Researcher: The target is a putative nuclease containing a VRR-NUC domain.

Target sequence: MKLIDDAYYEFYDGPTGPRGSSPKEKIEQVDAVAFTRYNFPGVLFFHPVNEGNIPVQYRSKLVEQGMLAGISDFVILKPSRGFHGALIEMKRSNKSDSKVSPDQIEILKQARSEGYFTAITYGFDEFRKALLYYLD

Starting binder: MKKLTEAEQLVEEFQRAYLKIAEKAEKKGSEEGNVEEAKKEFKKPFLNFLRKYKEYLAREAKKKS

The predicted pose of the binder on its target:
């Protein structure tokens, strides 16, 4: 677990296949939601695309694909490890298939200054590690 | 829950702000530049949400004392 740019902990286990072969970010987010609900059923978390409060006719294709939600993919609203909550972003499992923008880094720095745990995880396995670390 | 907690109300408030930004981005299209611009607009409402949730936790801690 390595702290990057004083902004987030990186959860990455190296390349898992050829460039462009990793699952799309939206597919990995479905797995992450299911895992979180099954293993931590009482923990309040926030995922904009998965809340069900937003009628489908009001959601954009961008939001459904997870691109806007990528800034705040999982917001865990439970204090743990001295933090108020956790921001766990999920990227495609192969780092070459995704990027961390300067704007995202700045948001994560500000969230850390507000007392939040911040992580970027590359693929579901790394998301699971980050979530278990934060909530254990 | 029979009714929304303050934490759940904060999530709904944020989701409404998120929806407005998403609708604006949809009108502009799905080009990468438009997506990046929408992410910038998202920053302030998101940081406000994080501050409000921190304040909520502080209030809840005082109720227990």
């Amino acid at each position: 677990m390595k702290l990057i740019d004083d902004a987030y902990y990186e959860f990455y286990d190296g390349p898992t296949g050829p460039r462009g072969s990793s699952p799309k970010e939206k597919i990995e987010q479905v797995d992450a939601v299911a895992f979180t609900r099954y293993n931590f059923p009482g923990v309040l978390f926030f995922h904009p695309v998965n809340e069900g409060n937003i009628p489908v006719q009001y959601r954009s294709k961008l939001v459904e694909q997870g691109m806007l939600a990528g800034i705040s993919d999982f917001v865990i609203l439970k204090p743990s490890r001295g933090f108020h909550g956790a921001l766990i972003e999920m990227k495609r499992s192969n780092k070459s298939d995704s990027k961390v923008s300067p704007d995202q880094i700045e948001i994560l720095k500000q969230a850390r200054s507000e007392g939040y745990f911040t992580a970027i995880t590359y693929g579901f396995d790394e998301f699971r590690k980050a979530l278990l670390y934060y909530l254990d | 829950m029979k009714k929304l907690t303050e934490a759940e109300q904060l999530v709904e408030e944020f989701q409404r702000a998120y929806l407005k930004i998403a609708e604006k981005a949809e009108k502009k299209g799905s080009e990468e530049g438009n997506v990046e611009e929408a992410k910038k607009e998202f920053k302030k409402p998101f940081l406000n949400f994080l501050r409000k949730y921190k304040e909520y936790l502080a209030r809840e801690a005082k109720k227990k004392s």

Modeller: All structures and binding changes here are computed predictions, unconfirmed by measurement.

Researcher: Give a verdict on a binder mutant with V to D at position 11, E to D at 12, L to M at 19 and K to L at 54: tighter, looser or the same?

Modeller: Far looser in the prediction, with no reliable pose. Likely costs are a charge beside target F46 and losing binder K54's salt bridge to target E114. The start remains the parent sequence, which changes only when a mutant improves on it.

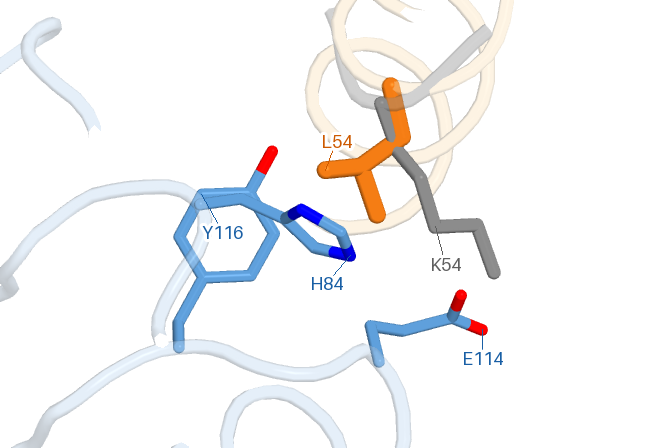
K to L at position 54 is overlaid on the parent pose near target H84, E114 and Y116, with the old side chain gray, the new orange and target residues blue. Each close-up shows one of several predicted models, with close polar atoms joined by dashes; the discussion ignores those that don't recur across predictions.

Researcher: How would L to I at position 19, E to L at 23, K to F at 39 and K to R at 43 change the interaction?

Modeller: They likely wouldn't change predicted binding. Binder F39 spreads over target A69 to I71, and binder R43 pairs with target D103, but position 19 loses target I54 and Y58, perhaps cancelling the gains.

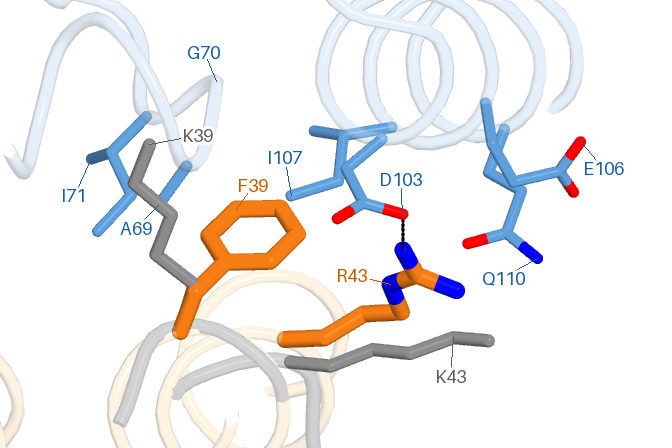
K to F at position 39 and K to R at 43 appear near target I71, D103 and I107, with the old binder overlaid on the new pose.

Researcher: Do E to R at position 8, F to D at 42 and Y to T at 53 strengthen binding?

Modeller: No, predicted binding gets much weaker, and the binder's placement is uncertain. Its rings at 42 and 53 rest on target I71 and on L77 and Y116, respectively; short polar replacements probably cannot cover those surfaces.

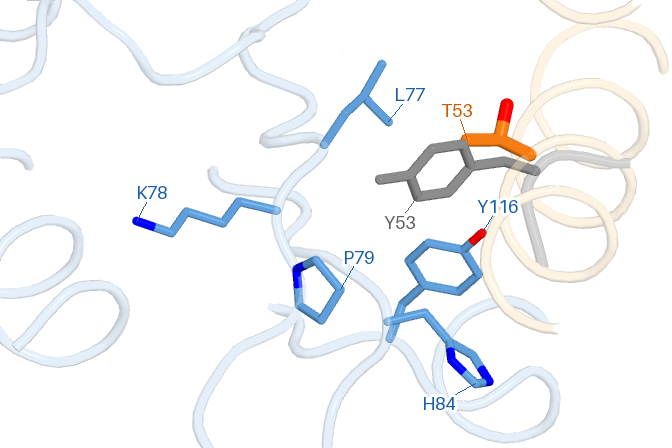
Y to T at position 53 is overlaid on the parent pose near target L77 and Y116.

Researcher: Does binding survive Q to M at position 15, A to E at 38 and F to L at 49 intact?

Modeller: Yes, it is predicted to stay about level, though the pose shifts. Position 15 trades its hydrogen bond to target N53 for packing against P48 and I54, while binder E38 hydrogen-bonds to target Q65.

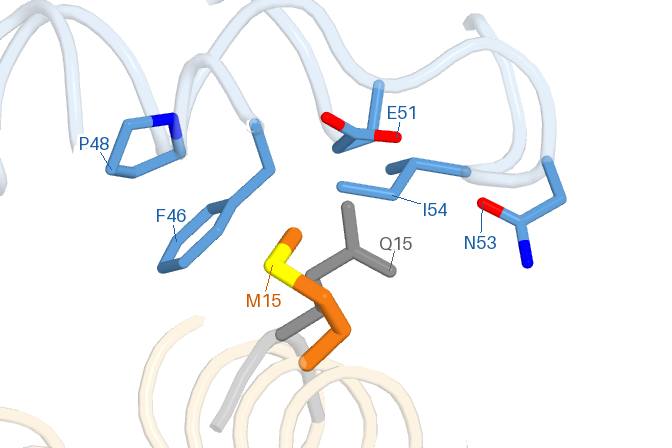
Q to M at position 15 is shown with target P48, E51, N53 and I54.

Researcher: What is the verdict on F to H at position 14, E to Y at 23 and Y to L at 53?

Modeller: Much looser, as modelled, with no convincing complex. Histidine may be too polar for target F46, and leucine may fit target L77 and Y116 less well than a ring.

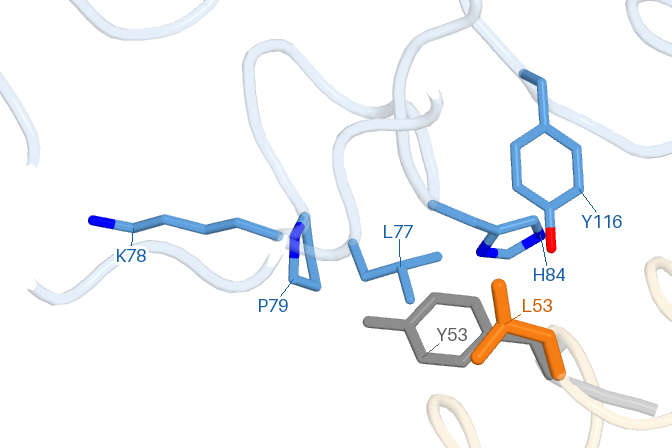
Y to L at position 53 is overlaid on the parent pose beside target L77 and Y116.

Researcher: How would V to I at position 11, E to M at 26 and L to M at 47 change the interaction?

Modeller: They are predicted to strengthen it, so this becomes the parent sequence. Binder I11 reaches target L44 and L77 as well as F46. Position 26 moves from target S60 to Y58 and K61, while 47 keeps target Q110. Broader hydrophobic packing plausibly helps, though no single replacement can be credited.

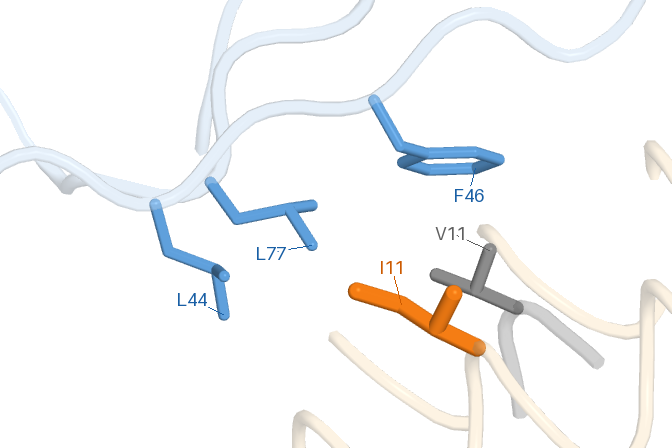
V to I at position 11 is shown with target L44, F46 and L77.

Researcher: Do I to K at position 11, E to L at 23, L to I at 50 and Y to Q at 53 strengthen binding?

Modeller: No, computed binding is far weaker, without a dependable pose. Lysine would bring charge into the hydrophobic patch of target L44, F46 and L77, and glutamine removes the ring beside target Y116; either could hurt.

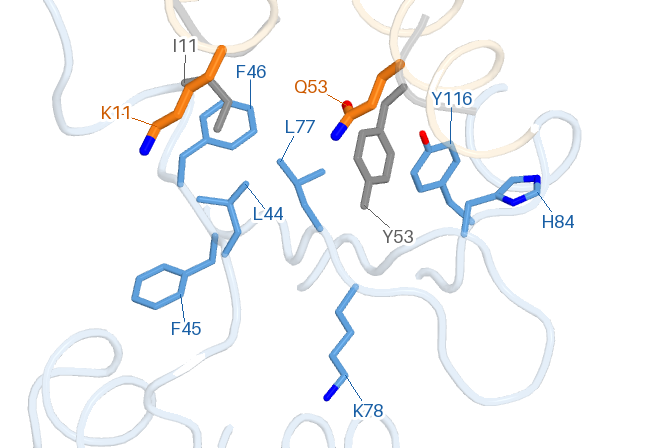
I to K at position 11 and Y to Q at 53 are overlaid on the parent pose near target F46, L77 and Y116.

Researcher: Does binding survive I to F at position 11, A to R at 25 and A to Q at 38 intact?

Modeller: No, it is predicted to weaken. Binder F11 keeps target F46 but loses L44 and L77, and binder positions 35, 38 and 39 come off target M67. Shape seems to matter more than bulk.

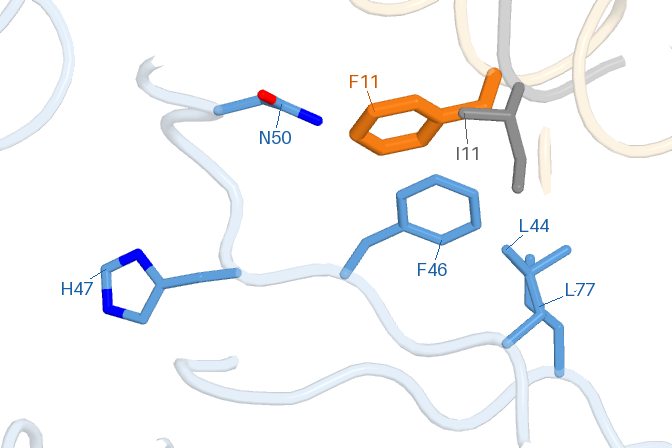
I to F at position 11 appears beside target L44, F46 and L77.

Researcher: Tighter, looser or the same with Y to M at position 18, E to S at 31, V to A at 35 and P to A at 45?

Modeller: Tighter by prediction, making this the parent sequence. Binder A35 keeps target M67 and binder A25 joins it, but position 18 now only grazes target I54, and 31 and 45 make no lasting contact. The contacts explain little; removing proline may steady the binder's second helix.

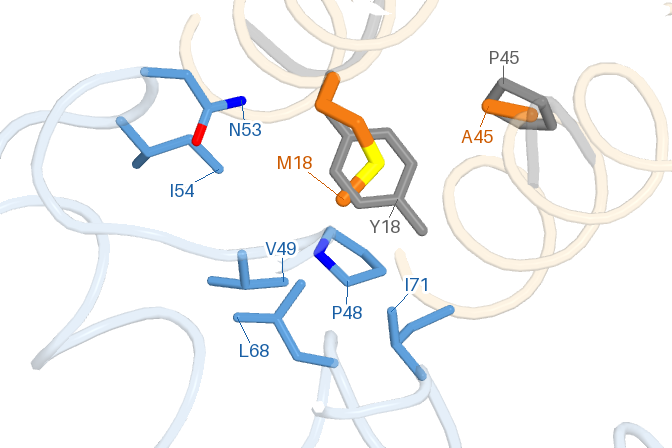
Y to M at position 18 and P to A at 45 are shown with target P48, I54 and L68.

Researcher: How would I to V at position 11, F to E at 42 and F to W at 49 change the interaction?

Modeller: They would greatly weaken modelled binding, leaving no trustworthy pose. The starting binder accommodates V11, so suspicion falls on glutamate facing target L62, M67 and L68, or tryptophan crowding target F46 and L77.

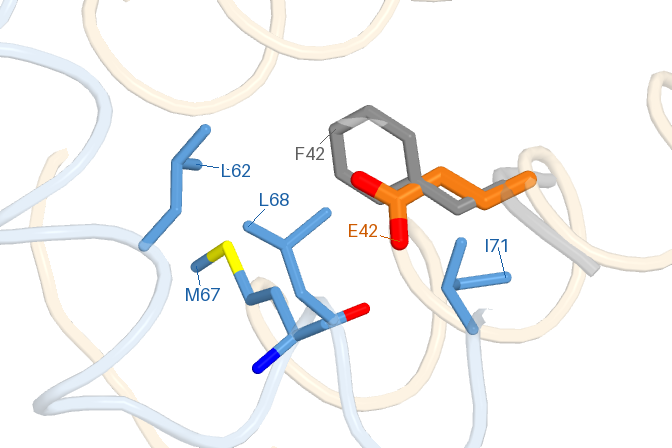
F to E at position 42 is overlaid on the parent pose near target L62, M67 and L68.

Researcher: Do I to M at position 11, A to S at 38, F to Y at 42 and M to F at 47 strengthen binding?

Modeller: No, predicted binding gets weaker. Binder F47 adds target I107 and A111, but position 11 loses target L77, and 35 and 42 lose target M67. Those losses may outweigh the gain.

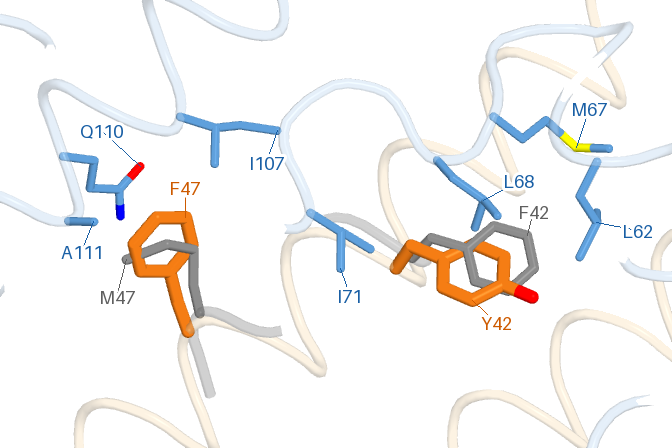
F to Y at position 42 and M to F at 47 appear with target M67, I107 and Q110.

Researcher: Does binding survive Q to R at position 15, A to D at 22, A to Q at 38 and L to N at 50 intact?

Modeller: No, it is expected to weaken sharply, and no clear pose emerges. Polar groups probably suit neither position 22, against target I54, nor 50, among target L87, A111 and Y116.

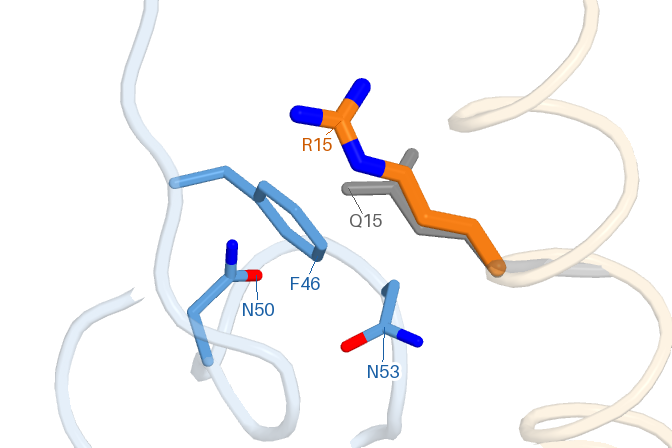
Q to R at position 15 is overlaid on the parent pose near target F46 and N53.

Researcher: Give a verdict on S to D at position 30, F to N at 46, F to L at 49 and L to P at 50.

Modeller: Far looser by prediction, with the pose unresolved. Binder F46 fills a hydrophobic pocket including target I71, V75, L87 and I107. Asparagine probably underfills it, and proline may break the helix.

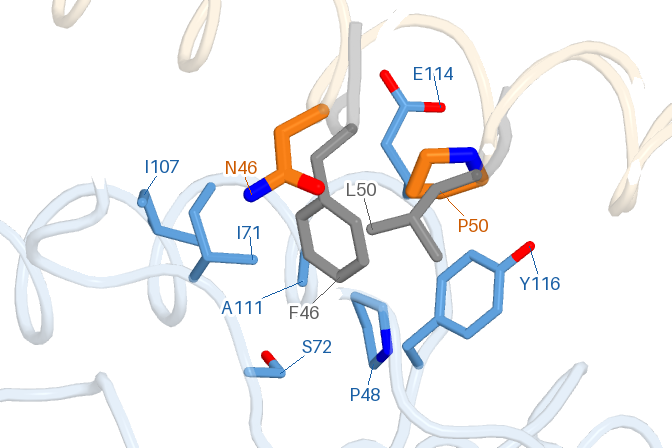
F to N at position 46 and L to P at 50 are overlaid on the parent pose near target I71, I107 and Y116.

Researcher: How would Q to R at position 15, A to V at 25, K to R at 39 and F to Y at 46 change the interaction?

Modeller: They would weaken it severely in the prediction, with no credible placement. Tyrosine may bury an unpartnered hydroxyl in that same pocket, though binder R15, shared with another poor mutant, is also suspect.

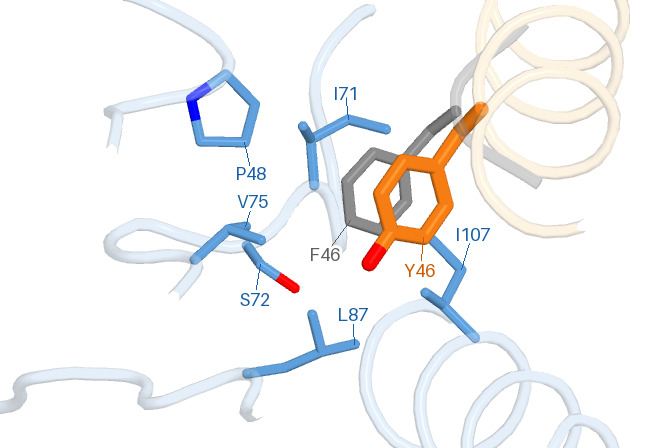
F to Y at position 46 is overlaid on the parent pose among target I71, V75, L87 and I107.

Researcher: Do A to I at position 35, K to R at 43, L to V at 50 and K to R at 54 strengthen binding?

Modeller: No, modelled binding weakens. Binder R43 gains a salt bridge to target D103, and position 54 keeps its bridge to target E114. The shorter binder V50 no longer reaches target L87 and A111, a plausible cause.

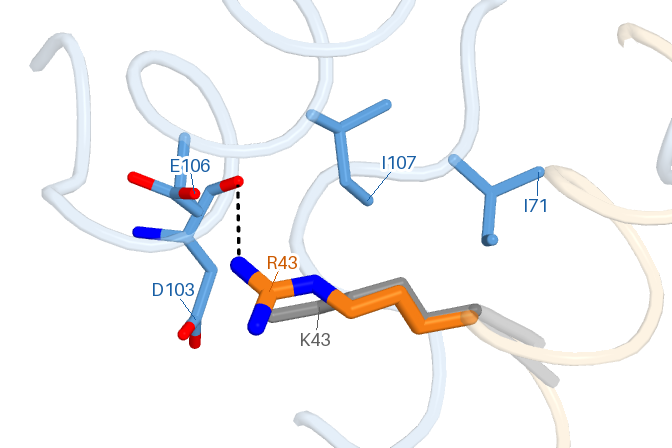
K to R at position 43 is shown with target D103, E106 and I107.

Researcher: Does binding survive E to R at position 8, Q to N at 15 and L to Y at 50 intact?

Modeller: No, predicted binding falls steeply, and the pose is doubtful. Tyrosine may be too large for leucine's site between target L87, A111 and Y116, although the replacements facing target L44 and N53 could contribute.

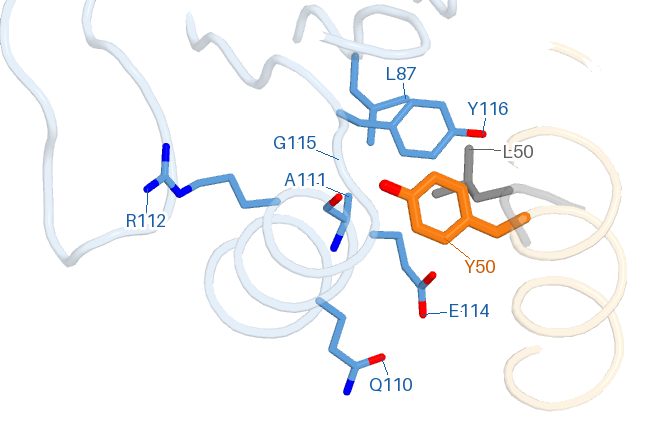
L to Y at position 50 is overlaid on the parent pose near target L87, A111 and Y116.

Researcher: Tighter, looser or the same with M to E at position 26, A to V at 35, K to Q at 43 and Y to H at 53?

Modeller: About the same, as computed. Binder E26 pairs with target K61, and binder Q43 hydrogen-bonds to target A69 and D103. Binder H53 preserves the bond to target L77's backbone and adds one to Y116. These polar contacts may merely repay the cost of displacing water.

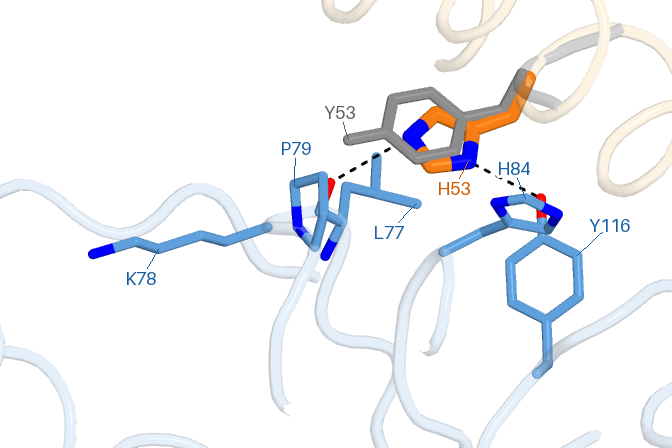
Y to H at position 53 appears with target L77, H84 and Y116.

Researcher: How would Y to H at position 53, L to V at 57 and A to L at 58 change the interaction?

Modeller: They would strengthen predicted binding, giving a new parent sequence. Binder H53 again bonds to target L77 and Y116, position 57 retains target P79 and H84, and binder L58 newly touches target H84. Since histidine also occurs in a neutral mutant, that added packing may matter.

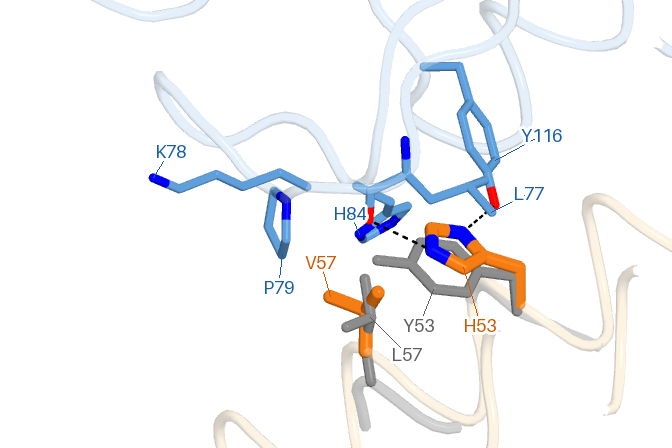
Y to H at position 53 and L to V at 57 are shown with target L77, P79, H84 and Y116.

Researcher: Do K to R at position 2, A to P at 7, S to P at 30 and E to A at 36 strengthen binding?

Modeller: Yes, predicted binding strengthens, and these replacements are kept. None more than brushes the target, and position 30 loses its hydrogen bond to target Q65. Binder H53 switches a bond from target Y116 to H84's backbone. The contacts do not explain the gain.

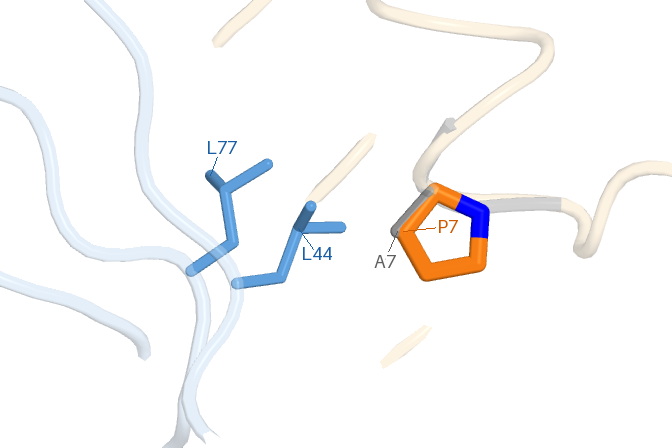
A to P at position 7 appears near target L44 and L77.

Researcher: Which design is best overall?

Modeller: That mutant, predicted to bind far better than the start: MRKLTEPEQLIEEFQRAMLKIAEKAMKKGPSEGNAAEAKKEFKKAFMNFLRKHKEYVLREAKKKS

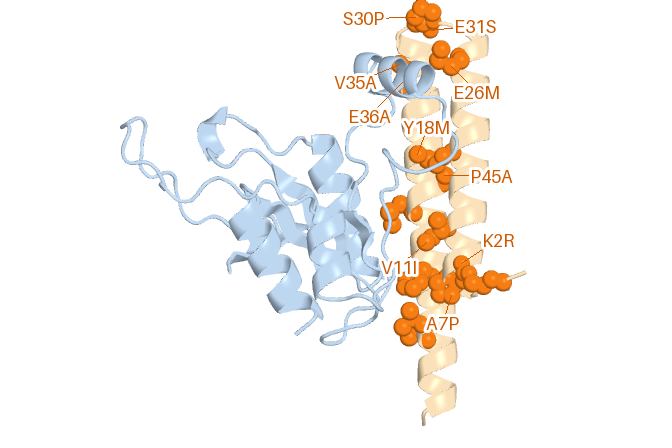
The final complex shows the target in pale blue and the binder in pale orange, with side chains that differ from the start as orange spheres.

Researcher: What does this target want from a binder?

Modeller: The predictions favor two helices with a closely fitted hydrophobic face, though grouped replacements make each preference an inference. At its center, binder F46 fills the pocket of target I71, V75, L87 and I107, and binder L50 reaches target L87, A111 and Y116. Isoleucine at 11 spans target L44, F46 and L77. Phenylalanine at 42 and alanines at 25, 35 and 38 surround target M67.

Further out, they favor a hydrogen-bonding ring, histidine or tyrosine, at 53 and aliphatic side chains at 57 and 58 against target H84. Positive charges at 39, 43, 51 and 54 complement target D103, E106 and E114, although extra salt bridges bring no dependable gain.

They disfavor charge at 11 or 42, polar groups at 22 or 46, losing the ring at 53, and changing leucine's size or shape at 50.